Engineer: The target is an anti-sigma factor antagonist, with this sequence: MPRDATGTGDTGRDPGPRLTAGVRWRGGTAVVTVTGELDRDTEVLLHTVLTGVLERRPERVVVDCARLTFCDSTGLNLLLATRLEATGAGSRLELAALRPPVDRVFDVTGVVKLFTVHAELPAELAEGESP

The starting minibinder is: MSFAEKKRELNRLLRELQDVYAEKMDYKDEAKASGGAISPEMVKRILEEYEEEAEVLEAKIKKALKELREMAQ

Predicted complex (target, then binder):
Amino acid sequence: MPRDATGTGDTGRDPGPRLTAGVRWRGGTAVVTVTGELDRDTEVLLHTVLTGVLERRPERVVVDCARLTFCDSTGLNLLLATRLEATGAGSRLELAALRPPVDRVFDVTGVVKLFTVHAELPAELAEGESP
Amino acid sequence: MSFAEKKRELNRLLRELQDVYAEKMDYKDEAKASGGAISPEMVKRILEEYEEEAEVLEAKIKKALKELREMAQ
Repeated sequence: MPRDATGTGDTGRDPGPRLTAGVRWRGGTAVVTVTGELDRDTEVLLHTVLTGVLERRPERVVVDCARLTFCDSTGLNLLLATRLEATGAGSRLELAALRPPVDRVFDVTGVVKLFTVHAELPAELAEGESP
Repeated sequence: MSFAEKKRELNRLLRELQDVYAEKMDYKDEAKASGGAISPEMVKRILEEYEEEAEVLEAKIKKALKELREMAQ
């Protein structure tokens, strides 16, 4: 009988979260780095993070999507709703570094046209120190 | 079909589209790793088949989106 890939039977550690979101600040800009899958089961995590960021009333929020690997309509709707919330708070919500296959979801739905989308995270916003 | 059912259809199509692209990317990686075991002409044909499948899904997604917008009015 083959052993479990984790080295223990069914007592392996819980998988890590399917979505994580880290926040760091560069002046009046918040950079939110999203890693993993954005869908109905994970959107509440990102919503909580973005709401907290917007309470600080940044000049802009840039969502770094370089490690975003999946996005469905729940994720798109969250980002669209957040764009409206940001505008109401005097902030701008921008996206960066959409990768396949997620970039195709944004293109085919037309959602890409509703955002400022950077091909790459702007260099002045790149991580140099800890959050 | 209800609004909720159409939204579930949209999500199924979005998932399928992302699966097709993931499969295409896996194939590209495997073909590159094979060191030319599959002819360049065959690789191109297989990638085109993935693109054709994606185009069909994109058309269905656009139709579902149009229907959802009409239901919301």

Analyst: All structures and binding outcomes here are computed, with no measured affinities behind them.

Engineer: What happens with Q18W, in the binder's first helix?

Analyst: Q18 rests against the target's F70, P101 and V105 and hydrogen-bonds to its C71 backbone. With tryptophan, predicted affinity falls sharply. No reliable bound pose emerges, possibly because the site needs glutamine's shape and polar amide. The starting sequence remains the working design.

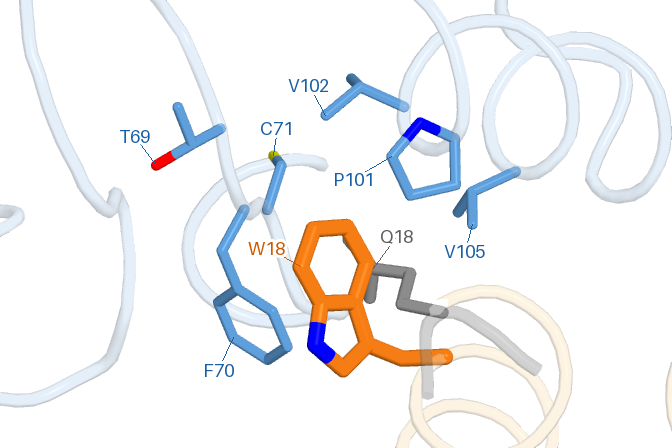
Q18W is shown near target F70, C71, P101 and V105, with the old side chain gray, the new one orange and target residues blue. Dashes in these pictures mark polar contacts in a single prediction; the text goes by what most predictions agree on, which may be fewer bonds.

Engineer: And E58D, in the second helix?

Analyst: E58 forms a salt bridge with target R104 and touches V108. Predicted affinity rises, making this the working design. Aspartate keeps both contacts, while binder L17 now meets R104 and binder E51 adds a salt bridge to it. The shorter acid may let the arginine settle among more partners.

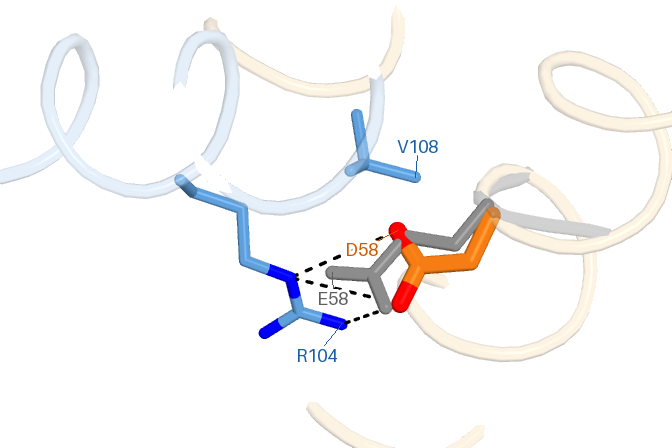
E58D is shown with target R104 and V108, the old binder laid onto the new pose.

Engineer: What about L14F together with D58S?

Analyst: L14, on the first helix, contacts target S73 and V105, while D58 holds R104 and V108. Predicted affinity falls steeply, so neither mutation is kept. The binder cannot be placed with confidence. Crowding by the ring or loss of the acid could be responsible.

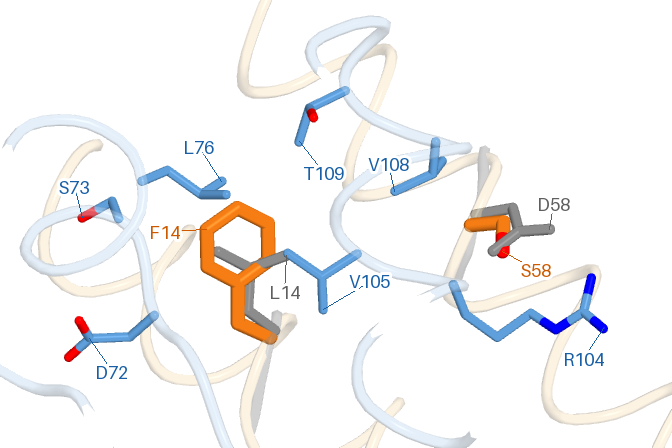
L14F and D58S are shown with target S73, R104, V105 and V108.

Engineer: How does M25E fare, farther along the first helix?

Analyst: M25 has no stable contact with the target. Predicted affinity is about the same, and the working design stands. Glutamate finds no partner either, and binder E51 loses its bridge to target R104 at no evident cost.

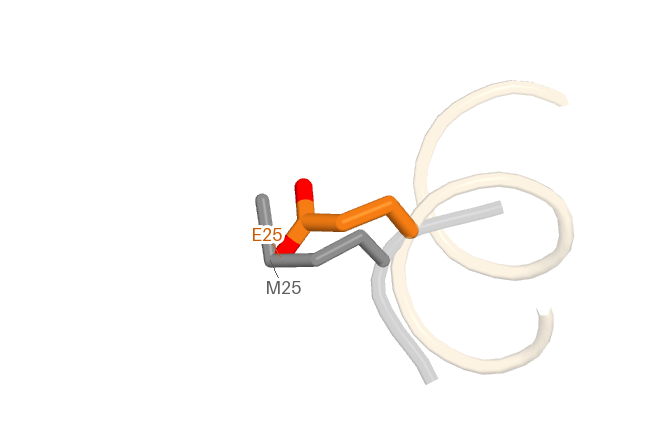
M25E is shown with no target residue close enough to draw.

Engineer: Suppose the candidate is Q18M?

Analyst: That replaces the amide bonded to the target's C71 backbone, amid F70, P101 and V105. There is a large fall in predicted affinity, so Q18 stays. No convincing complex forms in the prediction. Methionine is close to glutamine in size, which suggests that the hydrogen bond matters beyond filling the space.

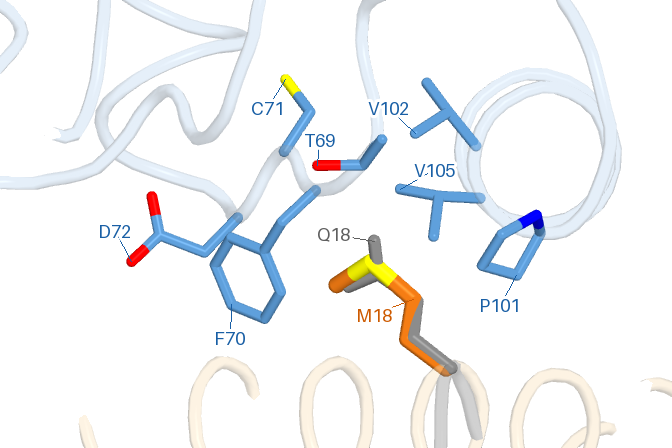
Q18M is shown among target F70, C71, P101 and V105.

Engineer: What does Y21E do?

Analyst: In the working design, this first-helix tyrosine lies against target P100 and P101. Predicted affinity rises markedly, and the mutation is carried forward. Glutamate touches P101 and R104 and forms a salt bridge with the arginine, though binder K24 now brings a like charge near it. A slimmer, flexible side chain that reaches R104 may suit this spot, with charge a possible contributor.

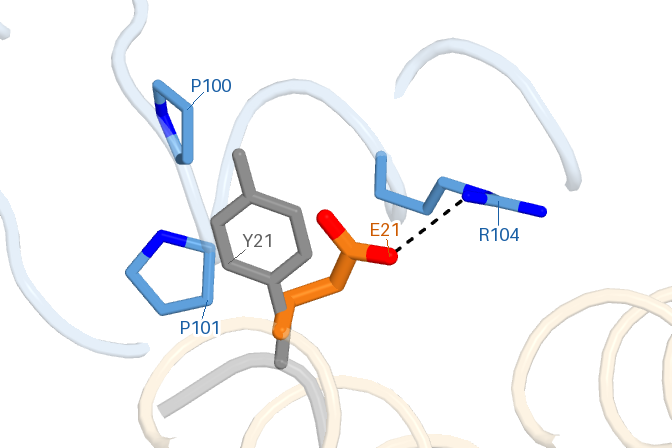
Y21E is shown beside target P100, P101 and R104.

Engineer: And L17Q with A22I, both on the first helix?

Analyst: L17 leans on target R104, and A22 just grazes P101. Predicted affinity falls, and the pair is dropped. Glutamine still meets R104 and isoleucine makes fuller contact with P101, so the contacts do not explain the loss.

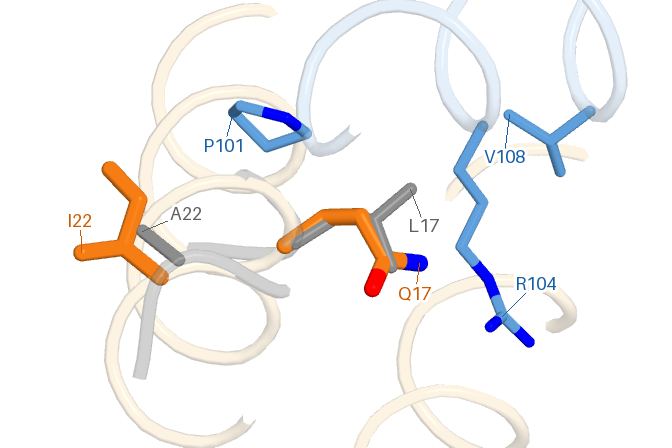
L17Q and A22I are shown with target P101, R104 and V108.

Engineer: What if L14F is paired with E21D?

Analyst: L14 sits against target D72, S73 and V105, while E21 touches P101 and bridges to R104. Predicted affinity falls far below that of the working design, which stays. Phenylalanine adds contacts with target L76 and T109, and aspartate keeps the bridge but stops packing against R104 and lies near the target's acidic D103. Both candidates containing L14F fare badly, which casts suspicion on the ring without isolating it.

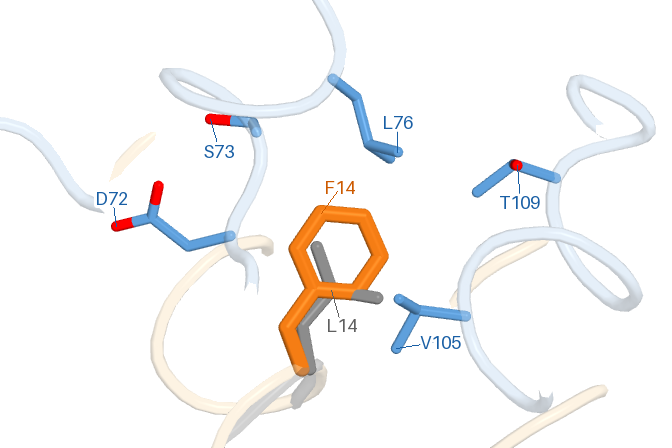
L14F is shown with target D72, S73, L76, V105 and T109.

Engineer: How about M25I?

Analyst: M25 now touches target P100. The mutation leaves predicted affinity essentially level and is not adopted. Isoleucine meets the same proline, apparently trading one hydrophobic contact for a similar one.

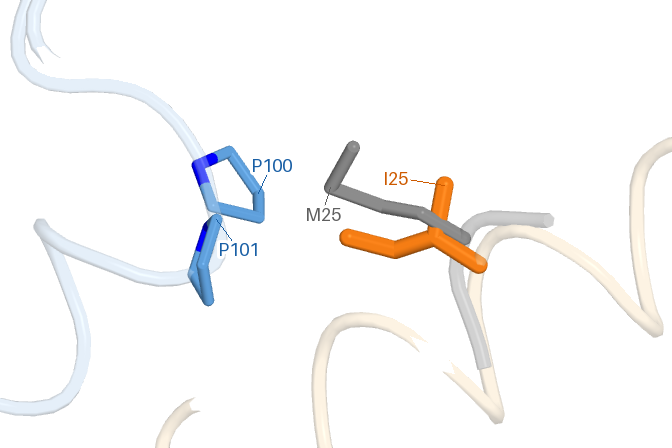
M25I is shown near target P100 and P101.

Engineer: What comes of K7R, early in the first helix?

Analyst: K7 only brushes target S73 and N77. Predicted affinity hardly moves, so lysine stays. Arginine skims those residues and T74, probably too lightly to matter.

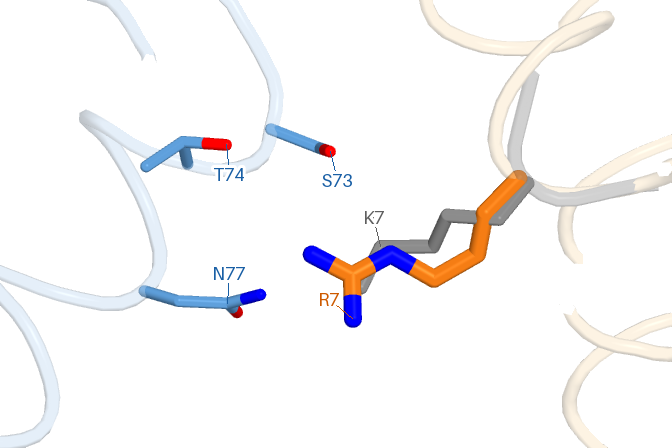
K7R is shown with target S73, T74 and N77.

Engineer: And M25F combined with M42E?

Analyst: M25 rests on target P100, while M42, in the second helix, has no lasting target contact. Predicted affinity rises, and both mutations join the working design. F25 lies against P100, E42 finds no partner, and binder E21 now sits near the like charge of target D103. Aromatic rings often pack well on proline, but an indirect effect of E42 is possible, so neither gets sole credit.

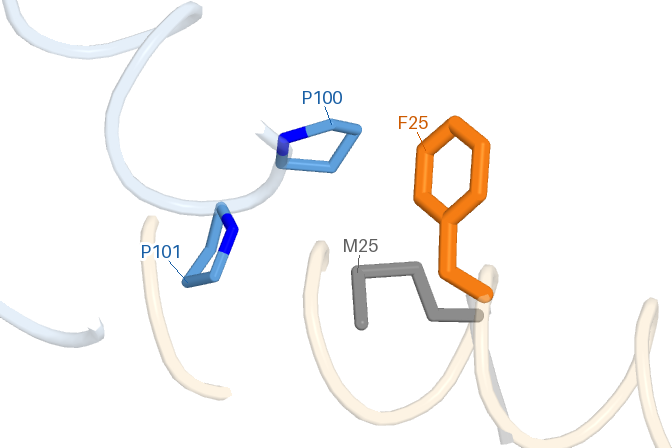
M25F is shown beside target P100 and P101.

Engineer: What about E51K, in the second helix?

Analyst: E51 makes a salt bridge with target R104. Reversing its charge makes predicted affinity fall, so glutamate is retained. Lysine has no steady target contact, plausibly because the arginine repels it. Binder E21 and K24 no longer lie near like charges on the target, but that evidently does not compensate.

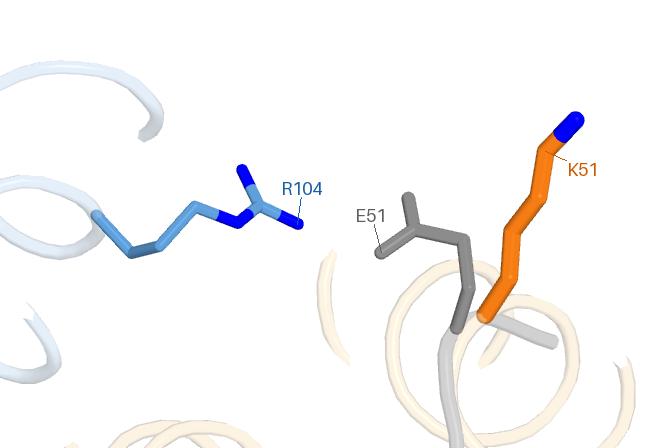
E51K is shown with target R104.

Engineer: How does K7I compare?

Analyst: K7 still has only glancing contact with target S73 and N77. Predicted affinity holds roughly steady, and the working design is unchanged. Isoleucine just reaches S73, consistent with a position on the rim of the interface.

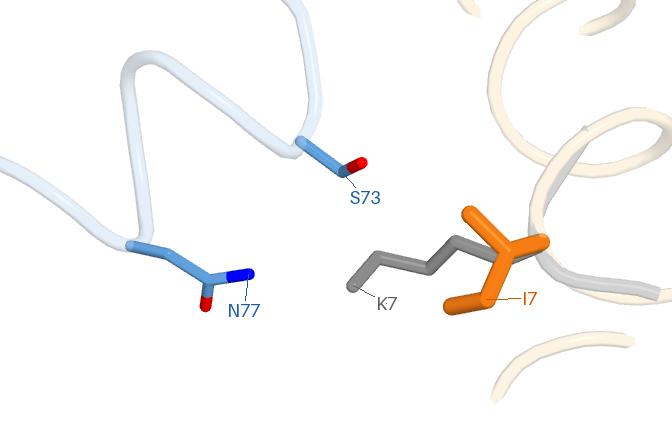
K7I is shown near target S73 and N77.

Engineer: And K7L alongside Q18W?

Analyst: K7 skirts target S73 and N77, whereas Q18 nestles among F70, P101 and V105 and bonds to the C71 backbone. Predicted affinity falls heavily, and neither mutation is kept. There is no dependable pose to inspect. Q18W had the same effect alone, making it the likely cause.

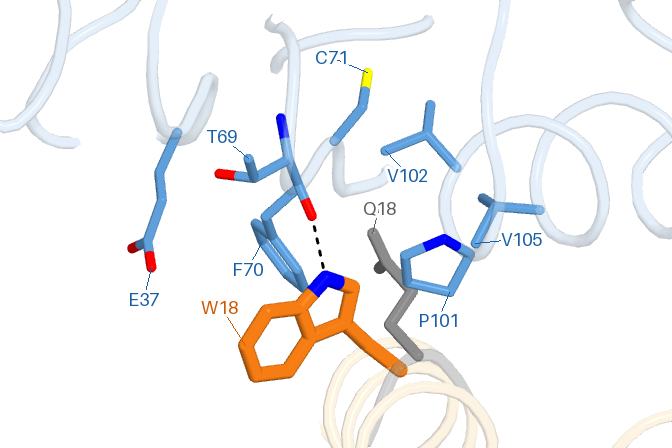
Q18W is shown with target F70, C71, P101 and V105.

Engineer: What happens with K7Q plus E21M?

Analyst: K7 grazes target S73 and N77. E21 contacts P101 and bridges to R104, close to D103. Predicted affinity is little changed, so the working design stands. Q7 has no stable contact, while methionine still lies against P101 and R104 without a salt bridge. Packing may therefore matter more than charge here, or the lost bridge may be offset by less repulsion, since the acid near D103 is gone and binder K24 no longer sits by R104.

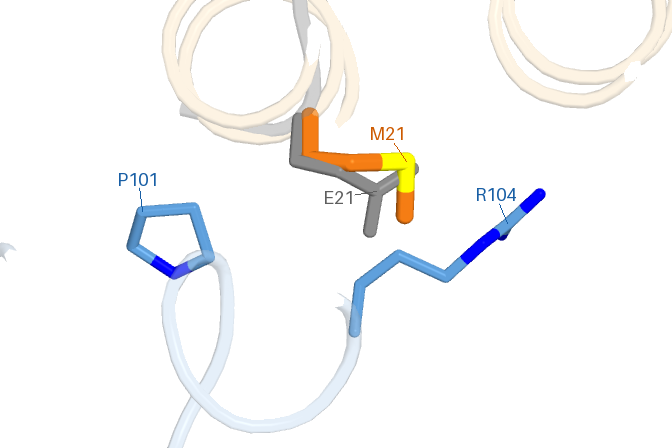
E21M is shown beside target P101 and R104.

Engineer: What does N11D do, on the first helix?

Analyst: N11 touches target D72 and hydrogen-bonds to both the backbone and side chain of S73. Predicted affinity stays about level, and asparagine remains. Aspartate preserves those contacts, and binder K7 gains a hydrogen bond to S73, perhaps balancing the cost of an acid beside D72.

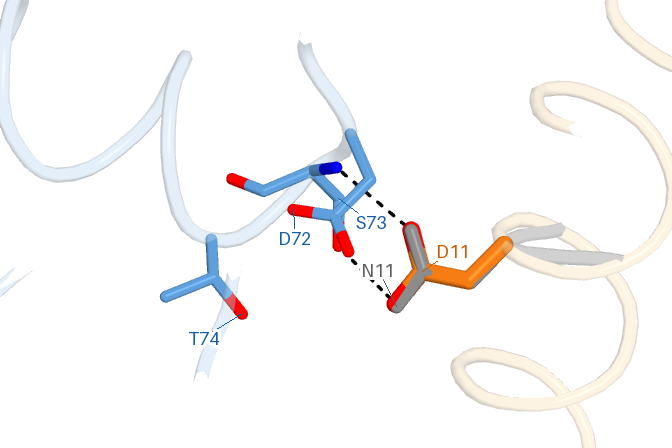
N11D is shown with target D72, S73 and T74.

Engineer: And L14S?

Analyst: L14 fits against target D72, S73 and V105. With serine, predicted affinity falls, so leucine stays. The small polar side chain scarcely reaches target C71 and V105, probably leaving the space underfilled.

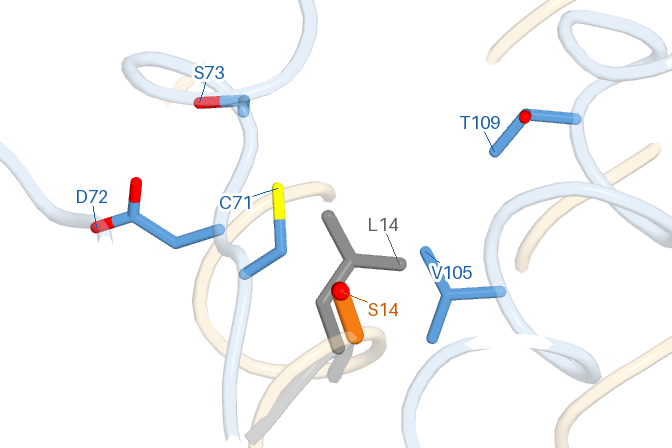
L14S is shown with target C71, D72, S73 and V105.

Engineer: Which design ranks best overall?

Analyst: The one carrying Y21E, M25F, M42E and E58D, with predicted affinity far above that of the start: MSFAEKKRELNRLLRELQDVEAEKFDYKDEAKASGGAISPEEVKRILEEYEEEAEVLDAKIKKALKELREMAQ

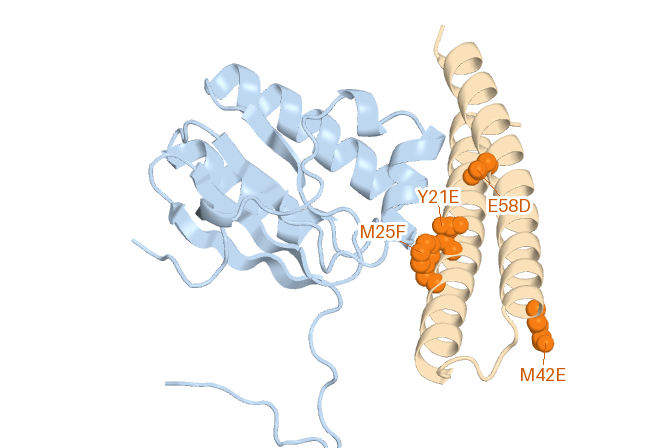
The final complex is shown with the target pale blue, the binder pale orange and side chains that differ from the start as orange spheres.

Engineer: What does this target want from a binder?

Analyst: On the binder's first helix, the predictions favor glutamine at 18 to bond with the target's C71 backbone, leucine at 14 against V105, and asparagine or aspartate at 11 to bond with S73. Position 21 suits a flexible side chain, glutamate or apparently methionine, lying along target P101 and R104. Binder R15 covers target F70, and F25 covers P100, though its gain appears only together with M42E.

On the second helix, they favor acids facing target R104, glutamate at 51 and aspartate at 58, while binder I61, K62 and L65 lie over target V108 and T109. Binder position 7 tolerates varied side chains. The predictions argue against tryptophan or methionine at 18, serine and probably phenylalanine at 14, lysine at 51, and L17Q paired with A22I.